Reading the interface of a minibinder with an archease domain

The target is an archease domain-containing protein from Magnetobacterium: MSGYEEIDIAGDIGLKIYGSNLEELFANAAVGLYSFITDADDLRDTTSITVDVTEETTPRLLVAWLNELIYRFDVDDFIGKTVAITDIDDQHIRAELTGEPFDLQRHQRGILVKAATYHRLNIERQGQQLIATVICDV

The starting binder is a helical design of 90 residues: MLSPEEKKLYYEIYRRLDRLAAERGFNTIEAVEEALREVVAGLPPHLAAAKDEIVAEYREKFEENGPAPEEESYEIARDSAARLKEALEQ

In silico complex, binder last:
Amino acid sequence: MSGYEEIDIAGDIGLKIYGSNLEELFANAAVGLYSFITDADDLRDTTSITVDVTEETTPRLLVAWLNELIYRFDVDDFIGKTVAITDIDDQHIRAELTGEPFDLQRHQRGILVKAATYHRLNIERQGQQLIATVICDV
Amino acid sequence: MLSPEEKKLYYEIYRRLDRLAAERGFNTIEAVEEALREVVAGLPPHLAAAKDEIVAEYREKFEENGPAPEEESYEIARDSAARLKEALEQ
Repeated sequence: MSGYEEIDIAGDIGLKIYGSNLEELFANAAVGLYSFITDADDLRDTTSITVDVTEETTPRLLVAWLNELIYRFDVDDFIGKTVAITDIDDQHIRAELTGEPFDLQRHQRGILVKAATYHRLNIERQGQQLIATVICDV
Repeated sequence: MLSPEEKKLYYEIYRRLDRLAAERGFNTIEAVEEALREVVAGLPPHLAAAKDEIVAEYREKFEENGPAPEEESYEIARDSAARLKEALEQ
């Protein structure tokens, strides 16, 4: 089962994200975000970045996490292949991502994602699974 | 085009407006004006001028149509952020 689904609610594009815990949820969120940006079958691990984000609540943290990744793509063209979360709790995530800069010669252009938003933002637990909904501005 | 520093500023403006719209609702002109005033506080004067123009336009719209439905807060935040971005771009 995929760790995320792309959603379209009345023209609002976003992600439904699954995880058995916060670490898996946030990792799958990042993978889902990058799947919007590019359909990259053969990403390389030539570049590494560190992301360290703190917020007051877990839903805010998820939005901030995704917006930091959007920012890193906007300014450095960075596309993550591997997400290694080294620390996470309800208010903080530290991760190392490895991947490479987007390259028009090698990568397919996807959707321009302007932001992850608070619109319809939700994280809930159903049994042993966390489920998040994040609407993106595209 | 925005510099990296201007892009960081824009993303912070966007995030703050998006959060305020979700937490407070932008269904009245008072809510919109207060949020925009908070977001541009301490930033360059041309953003304050852009904020005044945004507020003036939404004030007219709310006077004609009444308060916005709470569901439209997202669109108002998006529009406001885009217009502040335009002000940053000159």

The site has two parts. A helical stretch of the target presents Arg60, Asn67, Glu68, Tyr71 and Asp74, while nearby strands and a loop supply Asp12, Ala115 to His119, and Ile135 to Asp137. Binder helix 1 runs across both parts, and helix 4 meets the strands and loop. Nothing here is measured: all structures and effects on binding come from computation. Each trial modifies the current lead, which is initially the starting design.

Trial 1 makes Lys8Trp+Asp18Met in helix 1. Binder Lys8 rests against target Tyr71, while Asp18 contacts target Thr117 and Tyr118 and hydrogen bonds to the Tyr118 backbone. Relative to the current lead, the pair greatly weakens the predicted association, and the variant cannot be placed reliably. Methionine cannot reproduce aspartate's hydrogen bond, a possible cause, although this trial cannot separate the two mutations.

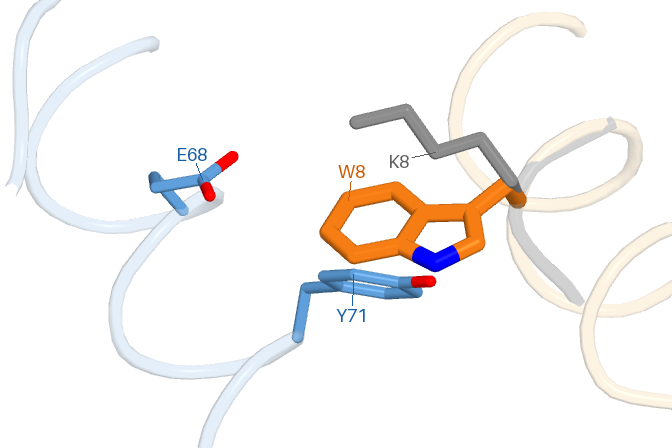
Lys8Trp near target Glu68 and Tyr71, with the designs superimposed, the old side chain gray, the new one orange and target residues blue. Only one of the repeated predictions is pictured each time, with dashes for its possible hydrogen bonds; the text follows the consensus of the predictions, so the two can differ.

Trial 2 makes Pro4Met+Tyr74Met. Binder Pro4, early in helix 1, only grazes target Tyr71, while binder Tyr74, in helix 4, lies against target Thr117 and His119. Following these mutations, predicted binding is sharply reduced, and no dependable binding mode emerges. Losing a broad aromatic ring against the loop may matter more than replacing a marginal proline, but either could contribute.

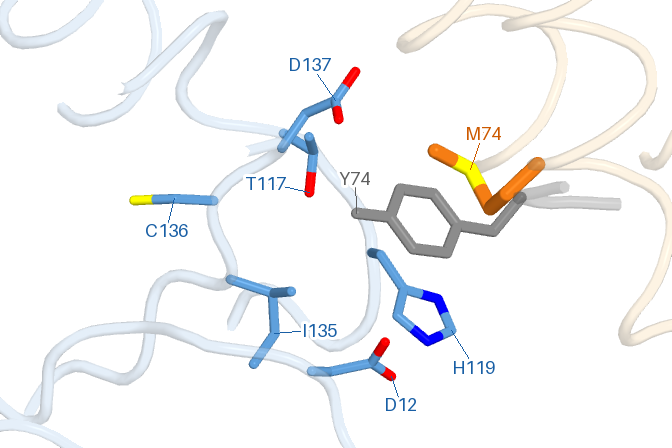
Tyr74Met with target Asp12, Thr117, His119 and Ile135 to Asp137.

Trial 3 makes Tyr11Phe+Tyr74Glu. Binder Tyr11, in helix 1, contacts target Tyr71 and hydrogen bonds to target Asp74; binder Tyr74 covers Thr117 and His119. The variant is expected to fall far short of the current lead, and its position on the target is uncertain. Phenylalanine lacks the bonding hydroxyl, while glutamate trades a ring for a negative charge near an acidic patch. Tyr74 is the loss shared with trial 2.

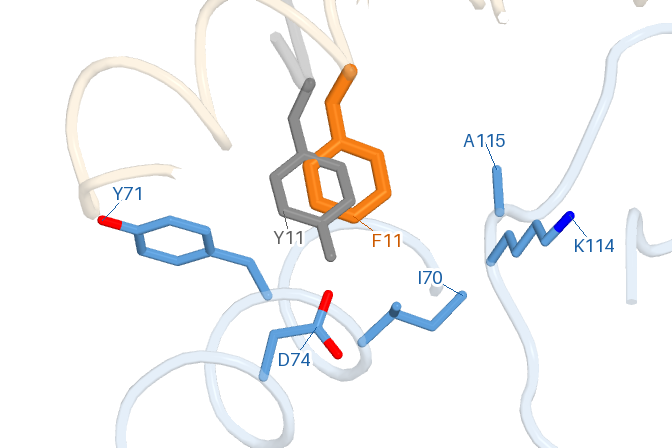
Tyr11Phe with target Ile70, Tyr71, Asp74, Lys114 and Ala115.

Trial 4 evaluates Glu23Pro, at a helix 1 residue that forms a salt bridge with target Arg60. The result is modelled as a much looser binder than the current lead, with no trustworthy placement. Proline removes the charge and also lacks the backbone NH that helices use for hydrogen bonding, so the damage may be both electrostatic and structural.

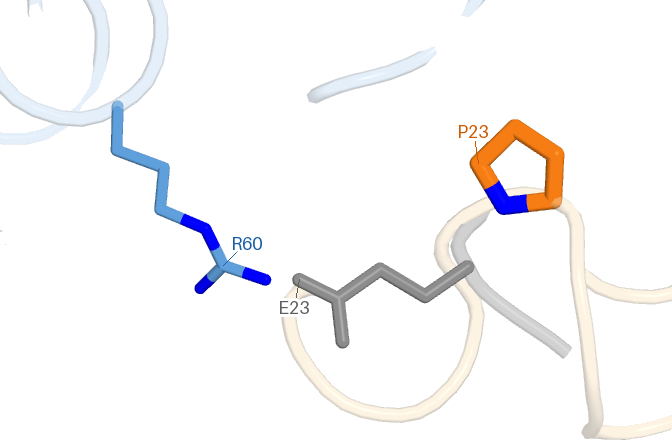
Glu23Pro beside target Arg60.

Trial 5 makes Arg78Leu in helix 4, where the arginine lies against target Asp137 and forms a salt bridge with it. Predicted affinity stands below that of the current lead. Leu78 scarcely reaches Asp137, and a shorter, nonpolar side chain is probably a poor partner for that carboxylate.

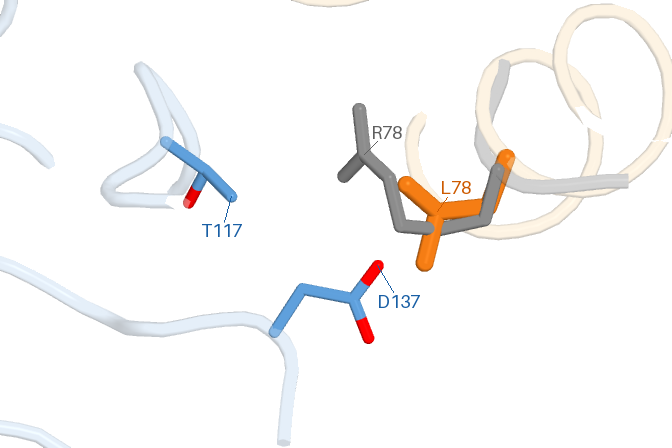
Arg78Leu with target Thr117 and Asp137.

Trial 6 makes Tyr14Trp+Glu23Asp in helix 1. Binder Tyr14 contacts target Ala115, Thr117 and Asp137, hydrogen bonding to the last, and Glu23 pairs with target Arg60. Relative to the current lead, the mutations weaken the computed association. Trp14 keeps the hydrogen bond and Asp23 the salt bridge, and binder Arg19 and Arg78 even gain polar contacts. However, position 14 leaves Thr117 and binder Ala22 leaves target Tyr118, suggesting a poorer fit along the loop.

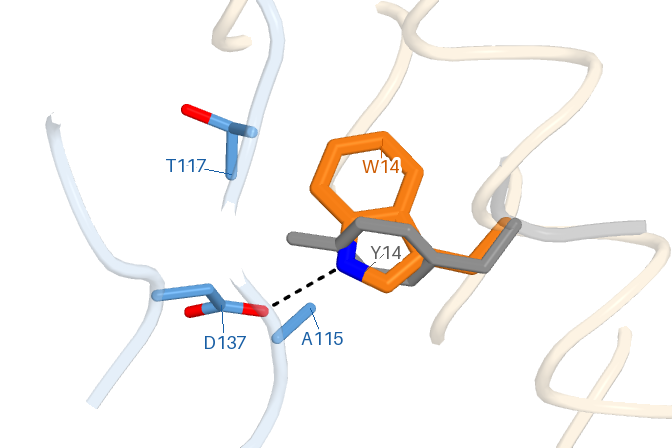
Tyr14Trp with target Ala115, Thr117 and Asp137.

Trial 7 makes Pro4Tyr+Asp18Leu, replacing the light touch on target Tyr71 and the residue bonded to the target Tyr118 backbone. Following these mutations, predicted binding is greatly reduced, and the complex has no well-defined arrangement. Leucine resembles aspartate in shape but cannot hydrogen bond through its side chain. That fits trial 1, although Pro4Tyr remains a possible contributor.

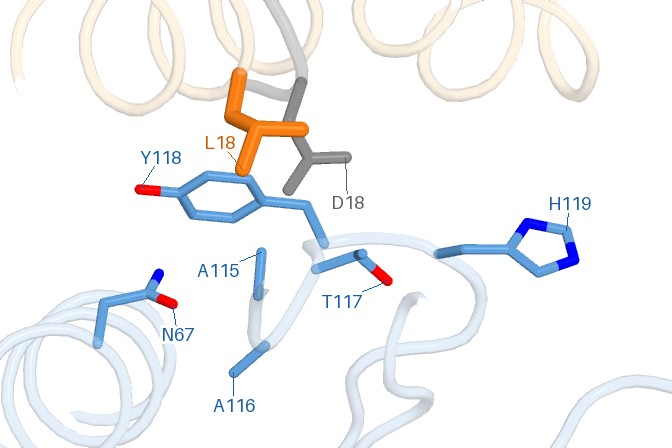
Asp18Leu with target Asn67 and Ala115 to His119.

Trial 8 makes Asp18Lys alone, again at the contact with target Thr117 and Tyr118. The variant is expected to fall well short of the current lead, and it cannot be positioned with confidence. Here position 18 is isolated, and polarity alone is evidently insufficient. Aspartate probably accepts a hydrogen bond from the loop backbone, which the long, positive lysine side chain cannot do.

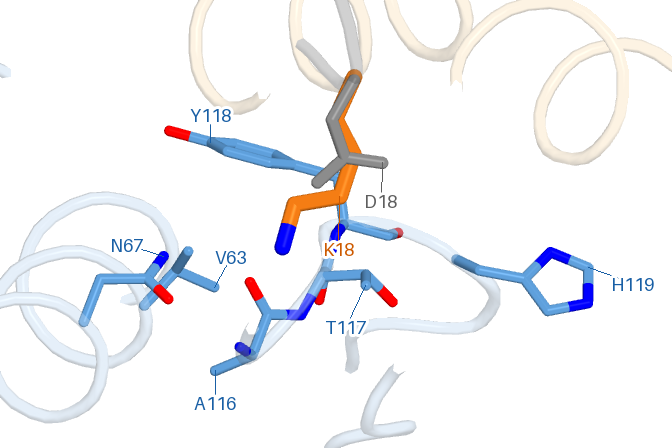
Asp18Lys, with the designs superimposed, near target Val63, Asn67 and Ala116 to His119.

Trial 9 evaluates Lys8Trp+Arg15Gln in helix 1. Binder Lys8 contacts target Tyr71, and Arg15 forms a salt bridge with target Glu55. The result is a tighter predicted binder than the current lead, and both mutations are carried forward. Trp8 stays on Tyr71, while Gln15 gives up Glu55 to lie against target Asn67 and hydrogen bond to it. Binder Pro4 gains a backbone hydrogen bond to Tyr71, Lys7 reaches target Val75, and Tyr11 reaches target Ile70.

Aromatic packing and a pairing of amides may together seat helix 1 better, though neither mutation can take sole credit. Since Trp8 is accommodated here, Asp18Met becomes the likelier cause of the result in trial 1.

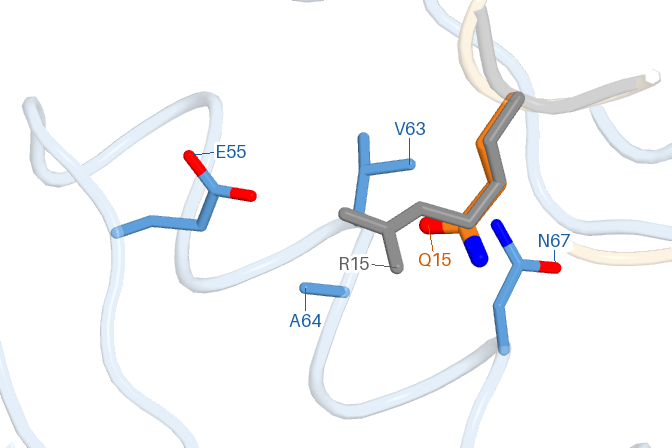
Arg15Gln with target Glu55, Val63, Ala64 and Asn67.

Trial 10 makes Tyr11Lys. The binder's tyrosine now contacts target Ile70, Tyr71 and Asp74, with a hydrogen bond to Asp74. Predicted affinity stands above that of the current lead, so Lys11 is kept. It lies along Asn67 and Tyr71 and forms a salt bridge with target Glu68. Lysine probably suits this spot because its hydrocarbon stem can cover a ring while its charged tip reaches an acid. The old hydrogen bond proves dispensable here.

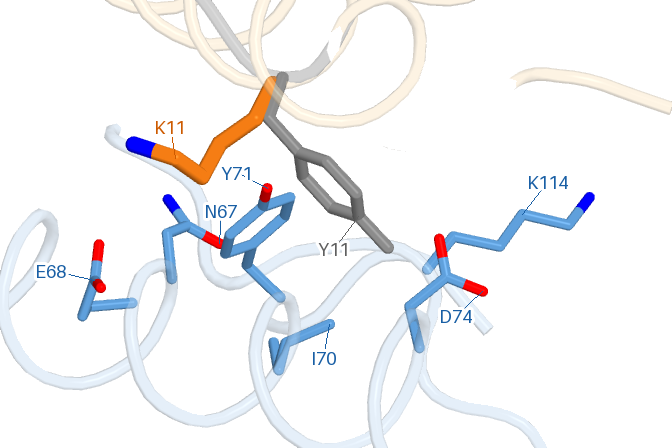
Tyr11Lys with target Asn67, Glu68, Ile70, Tyr71, Asp74 and Lys114.

Trial 11 makes Trp8His+Arg19Val in helix 1. Binder Trp8 rests on target Tyr71, and Arg19 lies against target Tyr118 and Arg60, despite sharing the latter's positive charge. Relative to the current lead, the mutations greatly weaken the modelled association. The binder adopts a different orientation, and neither new residue holds a consistent contact. Both are smaller than those they replace, so lost packing may outweigh any relief of repulsion.

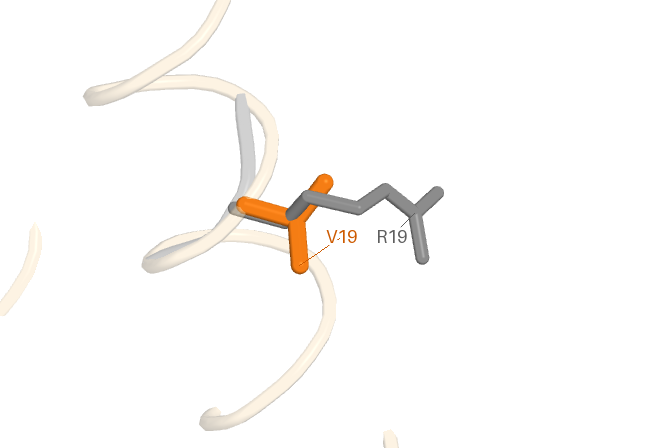
Arg19Val, with the designs superimposed and no target residue near enough to draw.

Trial 12 makes Trp8Met+Ala22Tyr in helix 1, where Trp8 touches target Tyr71 and Ala22 touches target Tyr118. Following these mutations, predicted binding is reduced. Met8 retains Tyr71, and Tyr22 retains Tyr118 while adding contact with target Leu121 and a hydrogen bond to its backbone. But binder Pro4 loses its hydrogen bond to Tyr71, and Lys7 loses packing and a backbone hydrogen bond at target Asp74. Either mutation might have loosened the start of the helix.

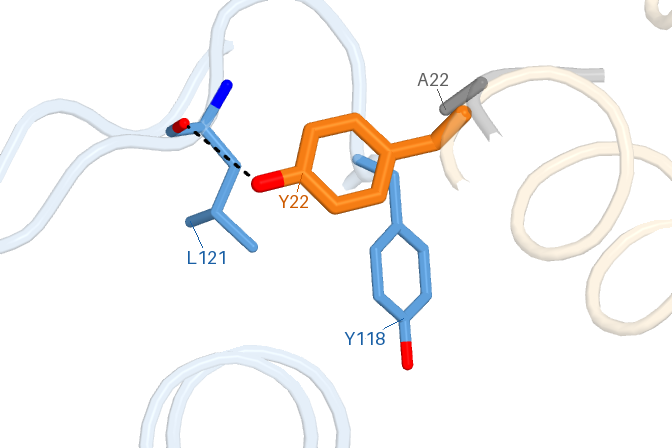
Ala22Tyr with target Tyr118 and Leu121.

Trial 13 makes Ala77Met+Arg78Lys in helix 4. Binder Ala77 has no regular contact with the target, while Arg78 contacts target Asp137 and forms a salt bridge with it. The variant is expected to surpass the current lead, and it takes over that role. Met77 also makes no lasting contact, and Lys78 stays against Asp137 without the salt bridge. Binder Tyr74 gains contacts with target Asp12 and Ile135, so the benefit may be an indirect resettling of helix 4, caused by either mutation or both. Alongside trial 5, this suggests that reaching Asp137 matters more than that particular salt bridge.

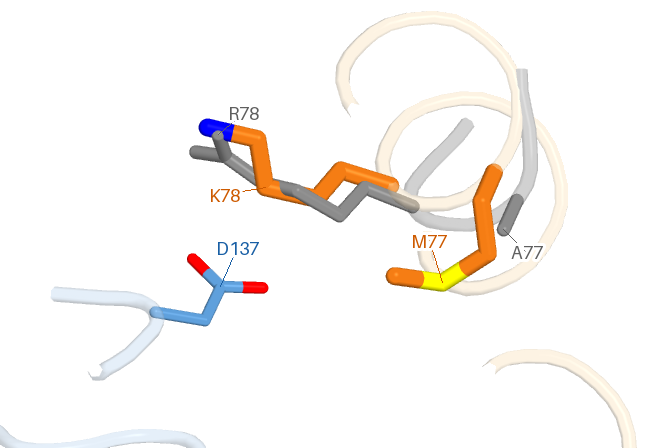
Arg78Lys and Ala77Met near target Asp137.

Trial 14 evaluates Lys11Phe, replacing the residue that pairs with target Glu68 and lies on target Tyr71. The result is a looser predicted binder than the current lead. Phe11 contacts Asn67 and Tyr71 but cannot form the salt bridge, and binder Pro4 loses its hydrogen bond. At target Asp12, binder Tyr74 exchanges packing for a hydrogen bond and Lys78 gains a salt bridge, apparently without compensating. Lysine has now outperformed two aromatic residues at position 11, which points to the value of pairing with Glu68.

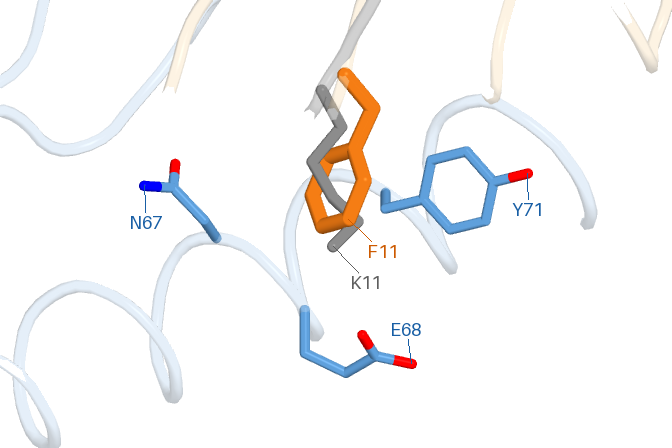
Lys11Phe with target Asn67, Glu68 and Tyr71.

Trial 15 makes Asp18Gly, removing the side chain that meets target Thr117 and Tyr118 at the loop. Predicted affinity stands far below that of the current lead, and the binder has no reliable placement. Glycine adds no bulk, so crowding alone cannot account for the sensitivity of this position. All four replacements lack aspartate's carboxylate, although glycine may also destabilize the helix.

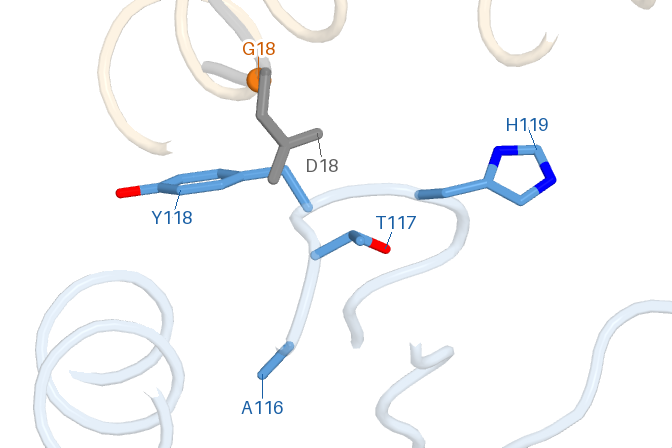
Asp18Gly, with the designs superimposed, beside target Ala116 to His119.

Trial 16 makes Glu75Tyr in helix 4, where the binder's glutamate sits close to the similarly charged target Asp12. Relative to the current lead, the mutation drastically weakens the predicted association, leaving the binding mode unresolved. Removing an apparent repulsion might seem helpful, and the contacts do not explain this result.

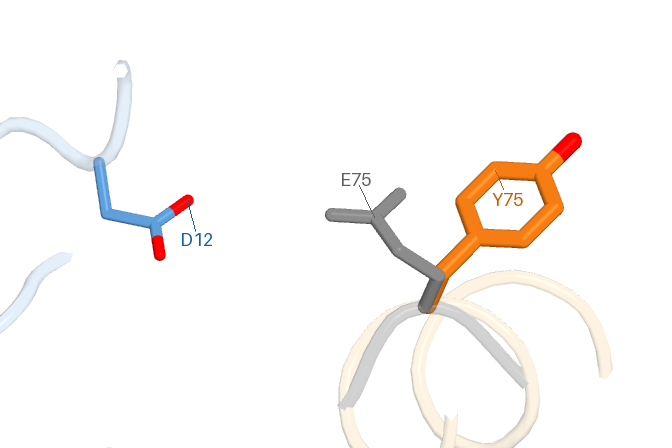
Glu75Tyr, with the designs superimposed, near target Asp12.

Trial 17 makes Gln15Phe+Lys78Gln. Binder Gln15 contacts and hydrogen bonds to target Asn67, and Lys78 rests against target Asp137. Following these mutations, predicted binding is greatly reduced. Phe15 leaves Asn67 for target Glu55, Val63, Ala64 and Tyr118, Gln78 hydrogen bonds to Asp137, and binder Glu75 is no longer close to Asp12. These plausible-looking changes do not readily explain so large a drop. The lost Asn67 bond and the lost positive charge are both candidates.

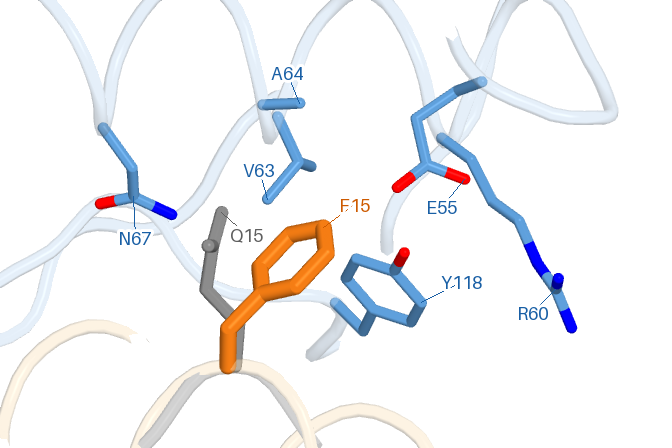
Gln15Phe with target Glu55, Arg60, Val63, Ala64, Asn67 and Tyr118.

The best design overall is that of trial 13, carrying Lys8Trp+Tyr11Lys+Arg15Gln+Ala77Met+Arg78Lys. It is predicted to bind far better than the starting design, with a confidently modelled interface.

Its sequence is: MLSPEEKWLYKEIYQRLDRLAAERGFNTIEAVEEALREVVAGLPPHLAAAKDEIVAEYREKFEENGPAPEEESYEIMKDSAARLKEALEQ

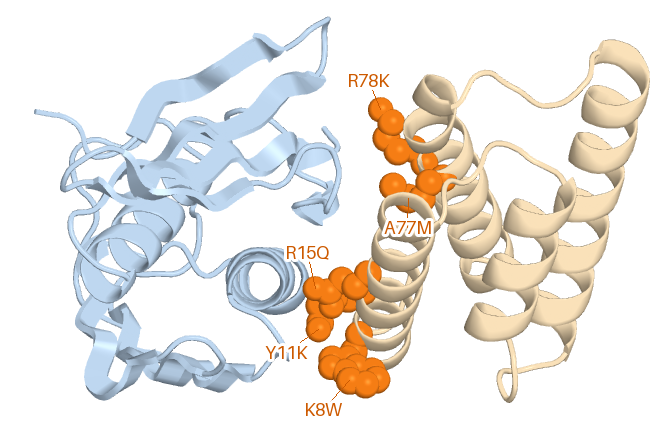
The final complex, with the target pale blue, the binder pale orange and side chains that differ from the start shown as orange spheres.

What does this target want from a binder? At its Thr117 to His119 loop, the predictions most clearly favor a short hydrogen bond acceptor, binder Asp18, against the Tyr118 backbone. Binder Tyr14 and Tyr74 provide aromatic packing nearby, with Tyr14 also bonding to target Asp137, while Arg19 and the small Ala22 cover Tyr118. These four positions were changed only in paired mutations, so their individual importance is less certain.

Along the target's helical stretch, the predictions favor a long positive side chain at binder position 11 to pair with Glu68. They also favor the combination of a large aromatic at 8 against Tyr71 and an amide at 15 facing Asn67. Binder Lys7 and Glu23 supply opposite charges to target Asp74 and Arg60. In helix 4, the preferred arrangement has a long basic residue at 78 against Asp137, with Lys78 supported only in company with Met77.

The predictions argue against replacing Asp18, putting proline at 23, an aromatic in place of Lys11, leucine at 78 or tyrosine at 75. They also caution against assuming that an added contact or a removed repulsion must help, since the fit of the whole interface appears to count for more than a local gain.